The binder covered a stretch of β-sheet on a bacterial ester cyclase, where greasy side chains lie among charged ones and the edge of a strand offers backbone groups for hydrogen bonding. Every structure and binding outcome here came from computation, and none was measured.

Target sequence: MEDARWFTGLPPGPEGVRKLFGSFGAIEQKWTIEDVIAEGDKVVVRATNTCTQESFFGIPSHGREQTFTATFIHRIVEGKIIETWRNADDLGRVLQLGARIEPGISGQ

Starting design, a 64-residue helical minibinder: MTDKEYDEIVDSIFDEHEEELKIFPKMAKEAKAQVKDFAKRKGLPKIAVIALALPMAYRVIYSN

This is the structural model for those sequences.
């Protein structure tokens, strides 16, 4: 309902789920919870994801398993998550897929 | 909180999404058990149990 940030531009309920994962929704993934810290109306979750998504940022996986960490901060009101901040190790993930990083030249 | 209180909180959250979760009953059962076990072992406060259970339920619904 008001949790649209889980499903940007998607219809609610089962229809939204099918549309979201229609092309890549069958990618197997596993979340392992490493840490949970609660303070006030916020909860921090540190987790590790292992998945075999077919591609990431256009970089094909070639069947390779990807492992990356993520940290979530959830704000909870009346038993509902109303806001989530996420940070995930996308750099580590693209490096696992064989991407190369070249520094920008200017100014640094 | 007692073990029974943890079970009730997690059960209540998953039950609110029963219509979607019944499509994947084995995964839903496993996710629920995982959340219950983790919450009890760590002695999490209620707010943290909610913050763990809701995303676990959503992942069952939306990752398959």
């Amino acid at each position: 309902m008001e949790d649209a940030r889980w499903f940007t531009g998607l219809p609610p309920g089962p229809e939204g789920v099918r549309k979201l994962f229609g092309s890549f929704g069958a990618i197997e993934q596993k979340w392992t919870i490493e840490d949970v810290i609660a303070e006030g109306d916020k909860v921090v979750v540190r987790a590790t994801n292992t998945c075999t998504q077919e591609s990431f940022f256009g970089i094909p996986s070639h069947g390779r398993e990807q492992t990356f960490t993520a940290t979530f901060i959830h704000r909870i009101v009346e038993g509902k998550i109303i806001e989530t901040w996420r940070n995930a190790d996308d750099l580590g993930r693209v490096l696992q897929l064989g991407a190369r990083i070249e520094p920008g030249i200017s100014g640094q | 909180m007692t073990d029974k209180e943890y079970d009730e909180i997690v059960d209540s959250i998953f039950d609110e999404h029963e219509e979607e979760l019944k499509i994947f009953p084995k995964m839903a059962k496993e996710a629920k058990a995982q959340v219950k076990d983790f919450a009890k072992r760590k002695g999490l406060p209620k707010i943290a149990v909610i913050a763990l259970a809701l995303p676990m339920a959503y992942r069952v619904i939306y990752s398959n």

At the start, the binder's third helix did most of the touching, lying across target residues that included W31, I33, V43, H74, I76 and I81. Binder F38, in the second helix, and L44, in the following loop, both met target V36. Each trial altered the best design so far and was compared with it.

## Trial 1: I50E

Binder I50, in the third helix, rested against target G79. With glutamate there, the design came out ahead in the prediction, and I50E was kept. E50 had no steady partner, but the binder shifted: its Q34 gained a hydrogen bond to the backbone of target W31, while its I47 lost its packing. The benefit may have come from this repositioning.

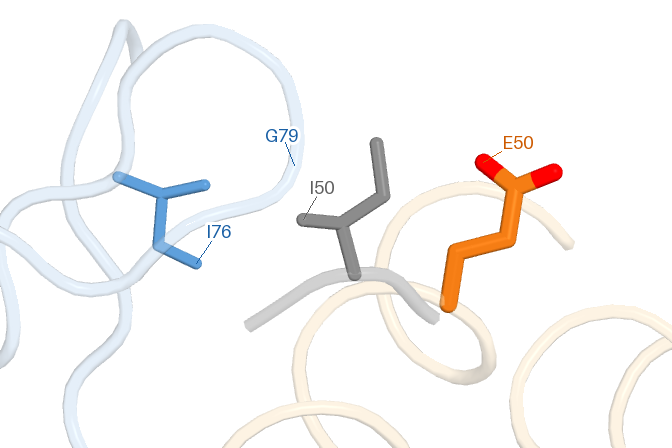
I50E near target I76 and G79, with the old side chain in gray, the new one in orange and target residues in blue. Throughout, dashed lines are the polar contacts of just the one model drawn; some don't hold up in repeat predictions, and the text doesn't count them.

## Trial 2: F38Y and P55H

Binder F38 lay on target I33, E34 and D35, and P55, in the third helix, on H74 and I81. Predicted affinity increased greatly, and both substitutions were carried forward.

In a shifted pose, Y38 hydrogen-bonded to the backbone of target V36, while H55 packed against V45 and F72 and hydrogen-bonded to H74. Binder E16 also formed a salt bridge with target K80. Both new side chains combine a ring with a polar group, which suits a mixed surface, and removing proline may have steadied the helix. Their separate shares are unknown.

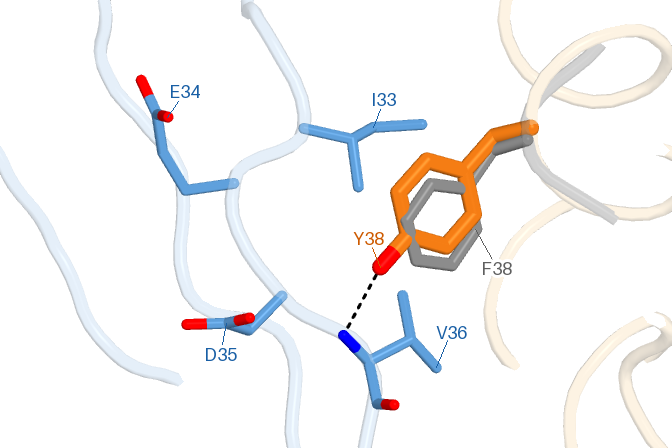
F38Y beside target I33, E34, D35 and V36, with the old binder laid onto the new pose.

## Trial 3: H17Y and S63G

Binder H17, in the first helix, had no steady target contact, and S63, in the tail, grazed target Q29. The pair was superior by the score, so both stayed. Neither new residue made firm contact, but neighboring N64 now packed on target W31 and F68. Glycine's flexibility may have let the tail settle, though its effect was not isolated.

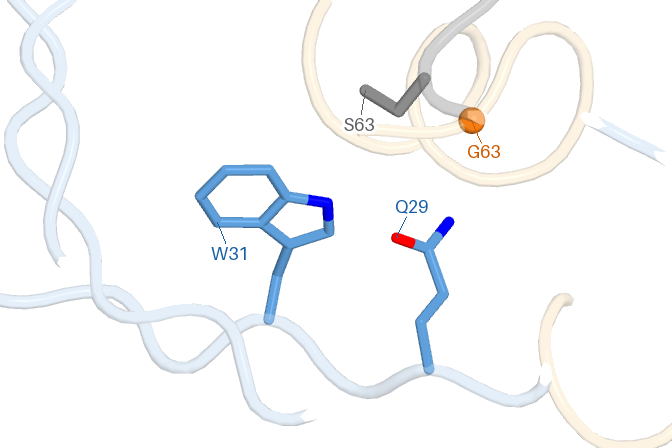
S63G near target Q29 and W31.

## Trial 4: Q34L

In the second helix, binder Q34 hydrogen-bonded to the backbone of target W31 and I33 and touched T32. Leucine left predicted affinity about the same and was not adopted. It packed on W31 and I33, so hydrophobic contact may have made up for the missing hydrogen bonds.

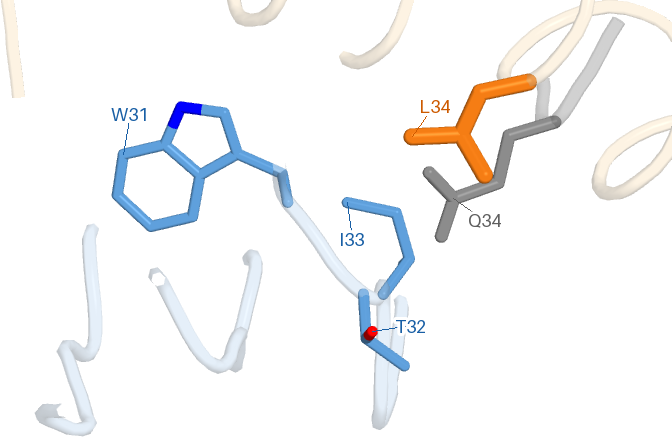
Q34L beside target W31, T32 and I33.

## Trial 5: P45S and N64Q

Binder P45, in a loop, had no steady partner, while N64 lay on target W31 and F68 and bonded through its backbone to R86. The prediction came out level, and neither substitution was kept. S45 only brushed target A38. The longer Q64 gave up W31 but reached N49 and hydrogen-bonded to R93, apparently an even trade.

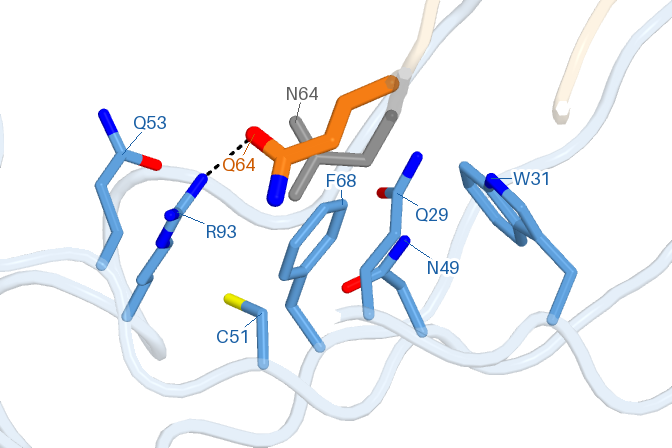
N64Q among target W31, N49, F68 and R93.

## Trial 6: E50K and L54M

Binder E50 skimmed target G79, and L54, one helical turn along, packed on K80 and I81. By the score this was a tie, so the best design so far stood. M54 kept the same partners and K50 had none. Tolerating a charge reversal suggested that position 50 did not specifically need an acid.

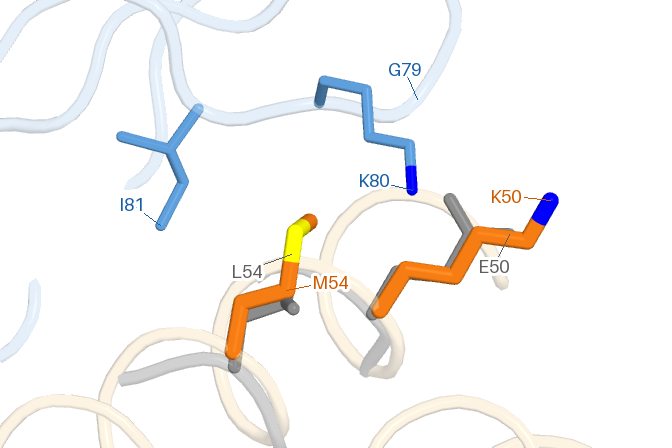
L54M and E50K near target G79, K80 and I81.

## Trial 7: N64Q

This time the binder's terminal N64, with its contacts to target W31, F68 and R86, was replaced alone. Predicted affinity held steady, and asparagine stayed. Q64 retained F68 and R86 and swapped W31 for hydrogen bonds to Q53 and R93. Such exposed bonds compete with water, which may be why they added little.

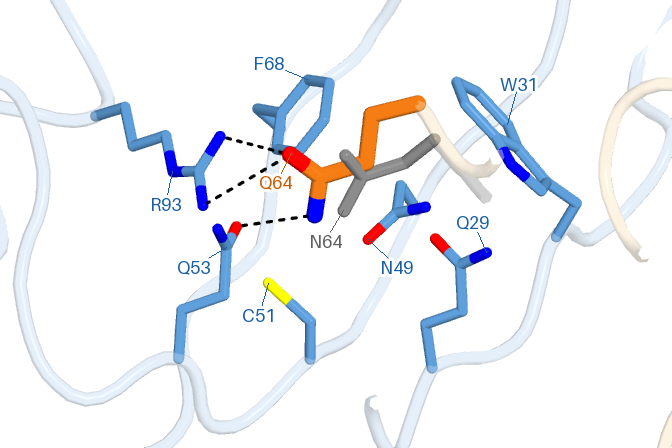
N64Q with target W31, Q53, F68 and R93.

## Trial 8: F24L and H55D

Binder F24, in a loop, had no steady target contact, whereas H55 touched target V45, F72 and H74. The variant came out behind in the prediction and was dropped. L24 also lacked a partner. D55 still hydrogen-bonded to H74 but lost F72, and the binder's tail left W31 and F68. A small, charged group plausibly suited this greasy patch less than a ring did, although F24L may have contributed.

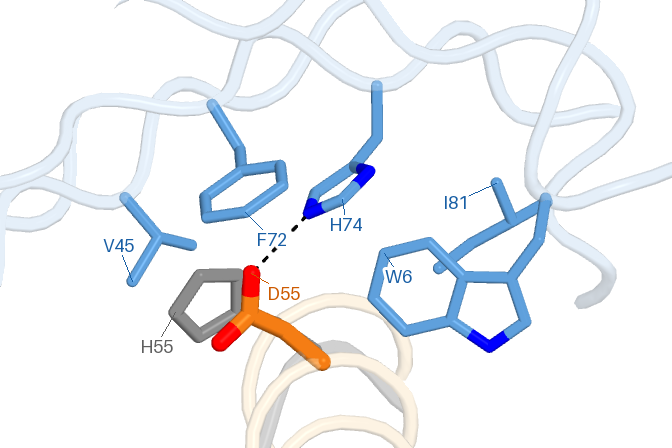
H55D near target V45, F72 and H74.

## Trial 9: Y17M and Y38K

Binder Y17 had no steady partner, while Y38 lay along target I33, D35 and V36 and bonded to the V36 backbone. The variant was neither superior nor inferior by the score and was set aside. M17 stayed clear of the target, and K38 packed on I33 and bonded to its backbone, perhaps offering another way to hold the same strand.

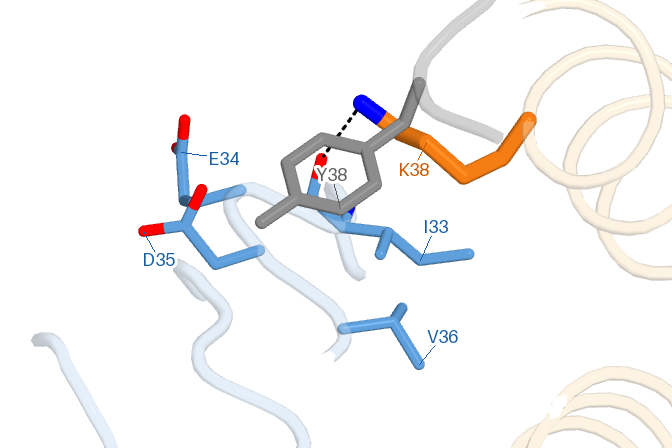
Y38K beside target I33, E34, D35 and V36.

## Trial 10: E16Q and L44F

Binder E16, in the first helix, paired with target K80, and L44 rested on V36. Predicted affinity decreased sharply, and both substitutions were discarded. Neutral Q16 hardly reached K80, F44 still touched V36, and binder I47 lost target I76. The missing salt bridge, the bulkier loop residue or both could have been responsible.

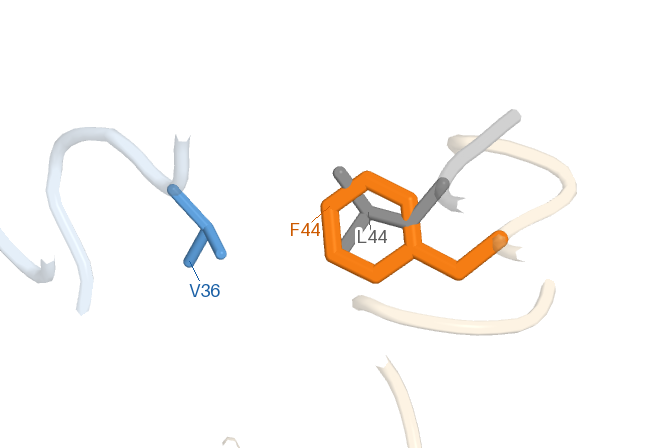
L44F next to target V36.

## Trial 11: Q34N and A51F

Binder Q34 bonded to the backbone of target W31 and I33, and A51, in the third helix, sat against V43 and I76. The design drew even in the prediction and was not retained. The shorter N34 kept only the W31 bond. F51 extended to target D41 and K42 as the pose shifted, and the K80 salt bridge and the V36 backbone bond disappeared. New packing may have offset those losses.

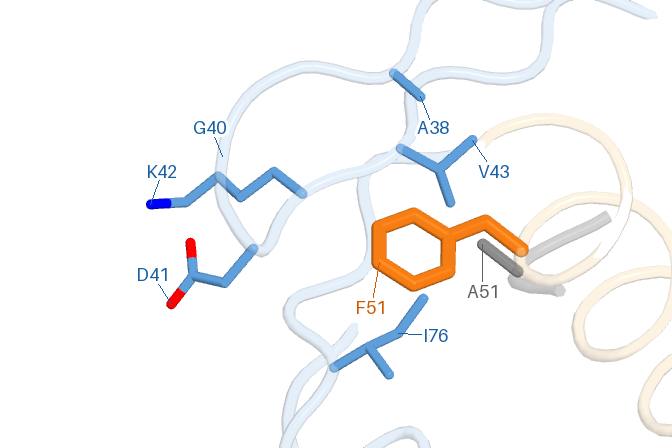
A51F among target D41, K42, V43 and I76.

## Trial 12: V60I and Y62M

Late in the third helix, binder V60 grazed target Q29, and Y62 brushed target D3, F7 and F24. Predicted affinity was essentially unchanged, so the originals remained. I60 still only grazed Q29, and M62 found target L20. Both positions seemed peripheral enough to accept another hydrophobic side chain.

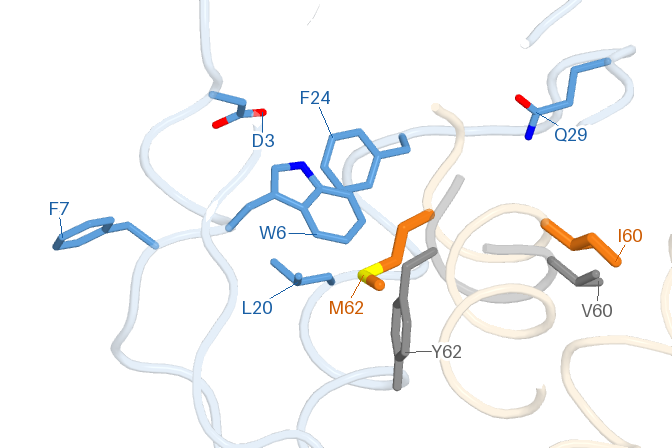
Y62M and V60I near target F7, L20, F24 and Q29.

## Trial 13: I61T and N64G

Binder I61, near the end of the third helix, had no steady partner, while N64 packed on target W31 and F68. This pair was inferior by the score and was rejected. T61 made only glancing contact with target F21 and Q29. G64 kept the backbone bond to R86 but had no side chain to pack, and the K80 salt bridge also vanished. Lost tail packing is a plausible cause, as is threonine's weak preference for helices.

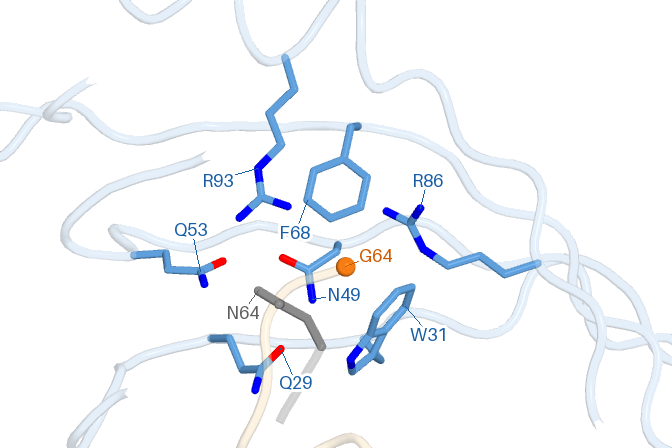
N64G near target W31, F68 and R86.

## Trial 14: Y17W and Y38I

Binder Y17, without a steady contact, was replaced together with Y38, which spanned target I33, D35 and V36. The prediction put the variant neither ahead nor behind, and both tyrosines stayed. W17 found no partner, and I38 touched only I33. The tyrosine's hydrogen bond therefore looked dispensable, although new contacts elsewhere may have compensated.

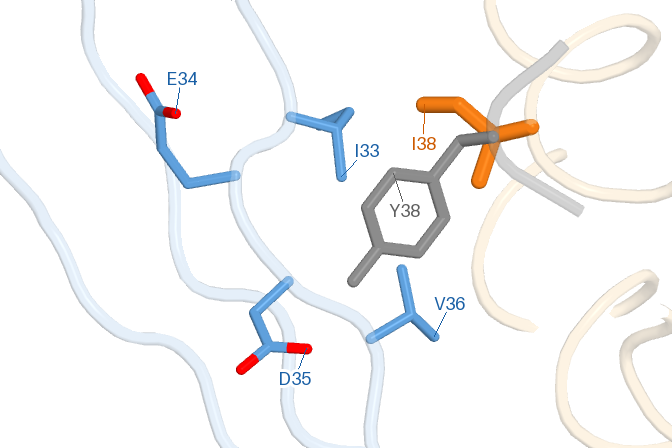
Y38I beside target I33, E34, D35 and V36.

## Trial 15: R59L and I61L

In the third helix, binder R59 packed on target W31 and F72 and bonded through its backbone to Q29, while I61 had no steady contact. With two leucines, predicted affinity decreased, and neither was kept. Yet L59 preserved those contacts and added target W6, while L61 touched F21 and formed a backbone bond with I27. The contacts did not explain the decline.

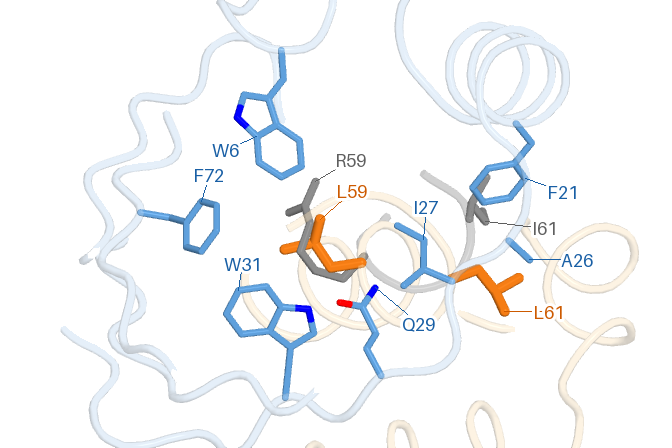
R59L and I61L among target W6, F21, I27, Q29, W31 and F72.

## Trial 16: Y17H and L54Q

Binder Y17 had no steady partner, and L54 lay against target K80 and I81. The result was on a par by the score, leaving the best design so far in place. H17 made no steady contact either. Q54 kept leucine's packing and added hydrogen bonds to the backbone of target G79 and I81, which may only have repaid the cost of shedding water from its amide.

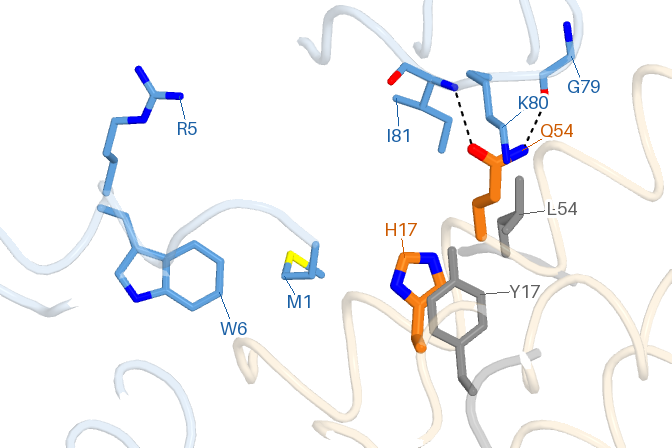
L54Q and Y17H with target G79, K80 and I81.

## Trial 17: A51L

Binder A51, against target V43 and I76, was the only residue replaced. The design came out far behind in the prediction, and alanine was retained. L51 gained no new partners, while binder L44 lost target V36 and I47 lost I76. Leucine may have wedged its neighbors away. Size alone seemed insufficient as an explanation, since phenylalanine had been accommodated alongside Q34N in a shifted pose.

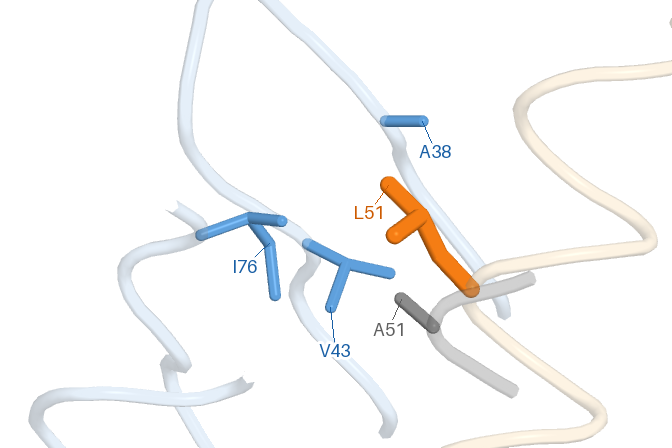
A51L near target A38, V43 and I76.

## Trial 18: A51F and H55Q

Binder A51 met target V43 and I76, and H55 packed on V45 and F72 and bonded to H74. Predicted affinity decreased steeply, and the pair was dropped. F51 again reached target D41 and K42 in a shifted pose, while Q55 lost both F72 and the H74 hydrogen bond. Because A51F had been tolerated in trial 11, losing histidine was the likelier cause, although the two variants also differed at position 34.

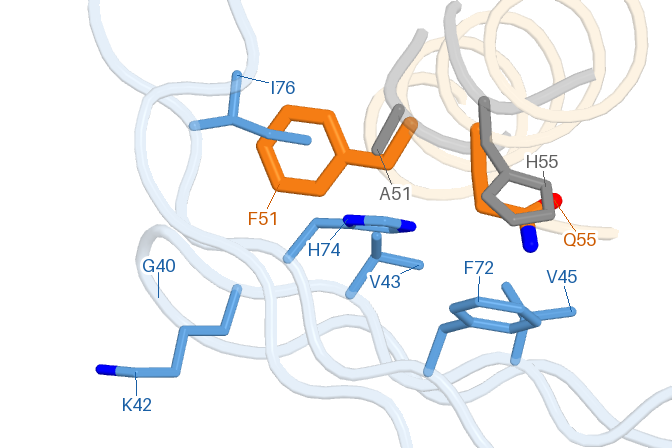
A51F and H55Q among target K42, V43, V45, F72, H74 and I76.

## What the target wants

The best design overall came from trial 3. It carried H17Y, F38Y, I50E, P55H and S63G, was far superior to the start by the score, and had a confidently predicted interface.

Final design: MTDKEYDEIVDSIFDEYEEELKIFPKMAKEAKAQVKDYAKRKGLPKIAVEALALHMAYRVIYGN

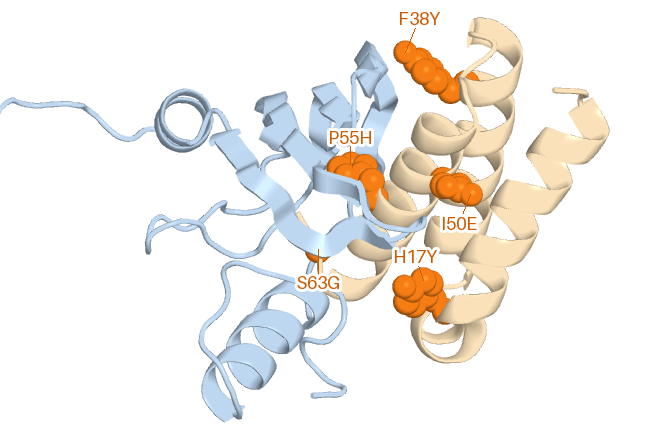
The final complex, with the target in pale blue, the binder in pale orange and side chains that differ from the start as orange spheres.

The predictions favored a third helix laid closely across the sheet, with alanine at binder position 51 against target V43 and I76, and histidine at 55 to combine packing on V45 and F72 with a hydrogen bond to H74. Binder L52, M56, Y58 and R59 supplied further packing, though none was tested alone.

Around that core, the predictions favored glutamate over isoleucine at binder position 50, and either asparagine or glutamine at 64 to cover target F68. Positions 34, 38 and 54 touched the target but accepted both polar and hydrophobic side chains, and position 17 was similarly permissive.

The clearest thing to avoid was leucine at 51. Replacing binder H55, E16 with L44, R59 with I61, or I61 with N64 also lowered predicted affinity, always in paired substitutions that left individual blame uncertain.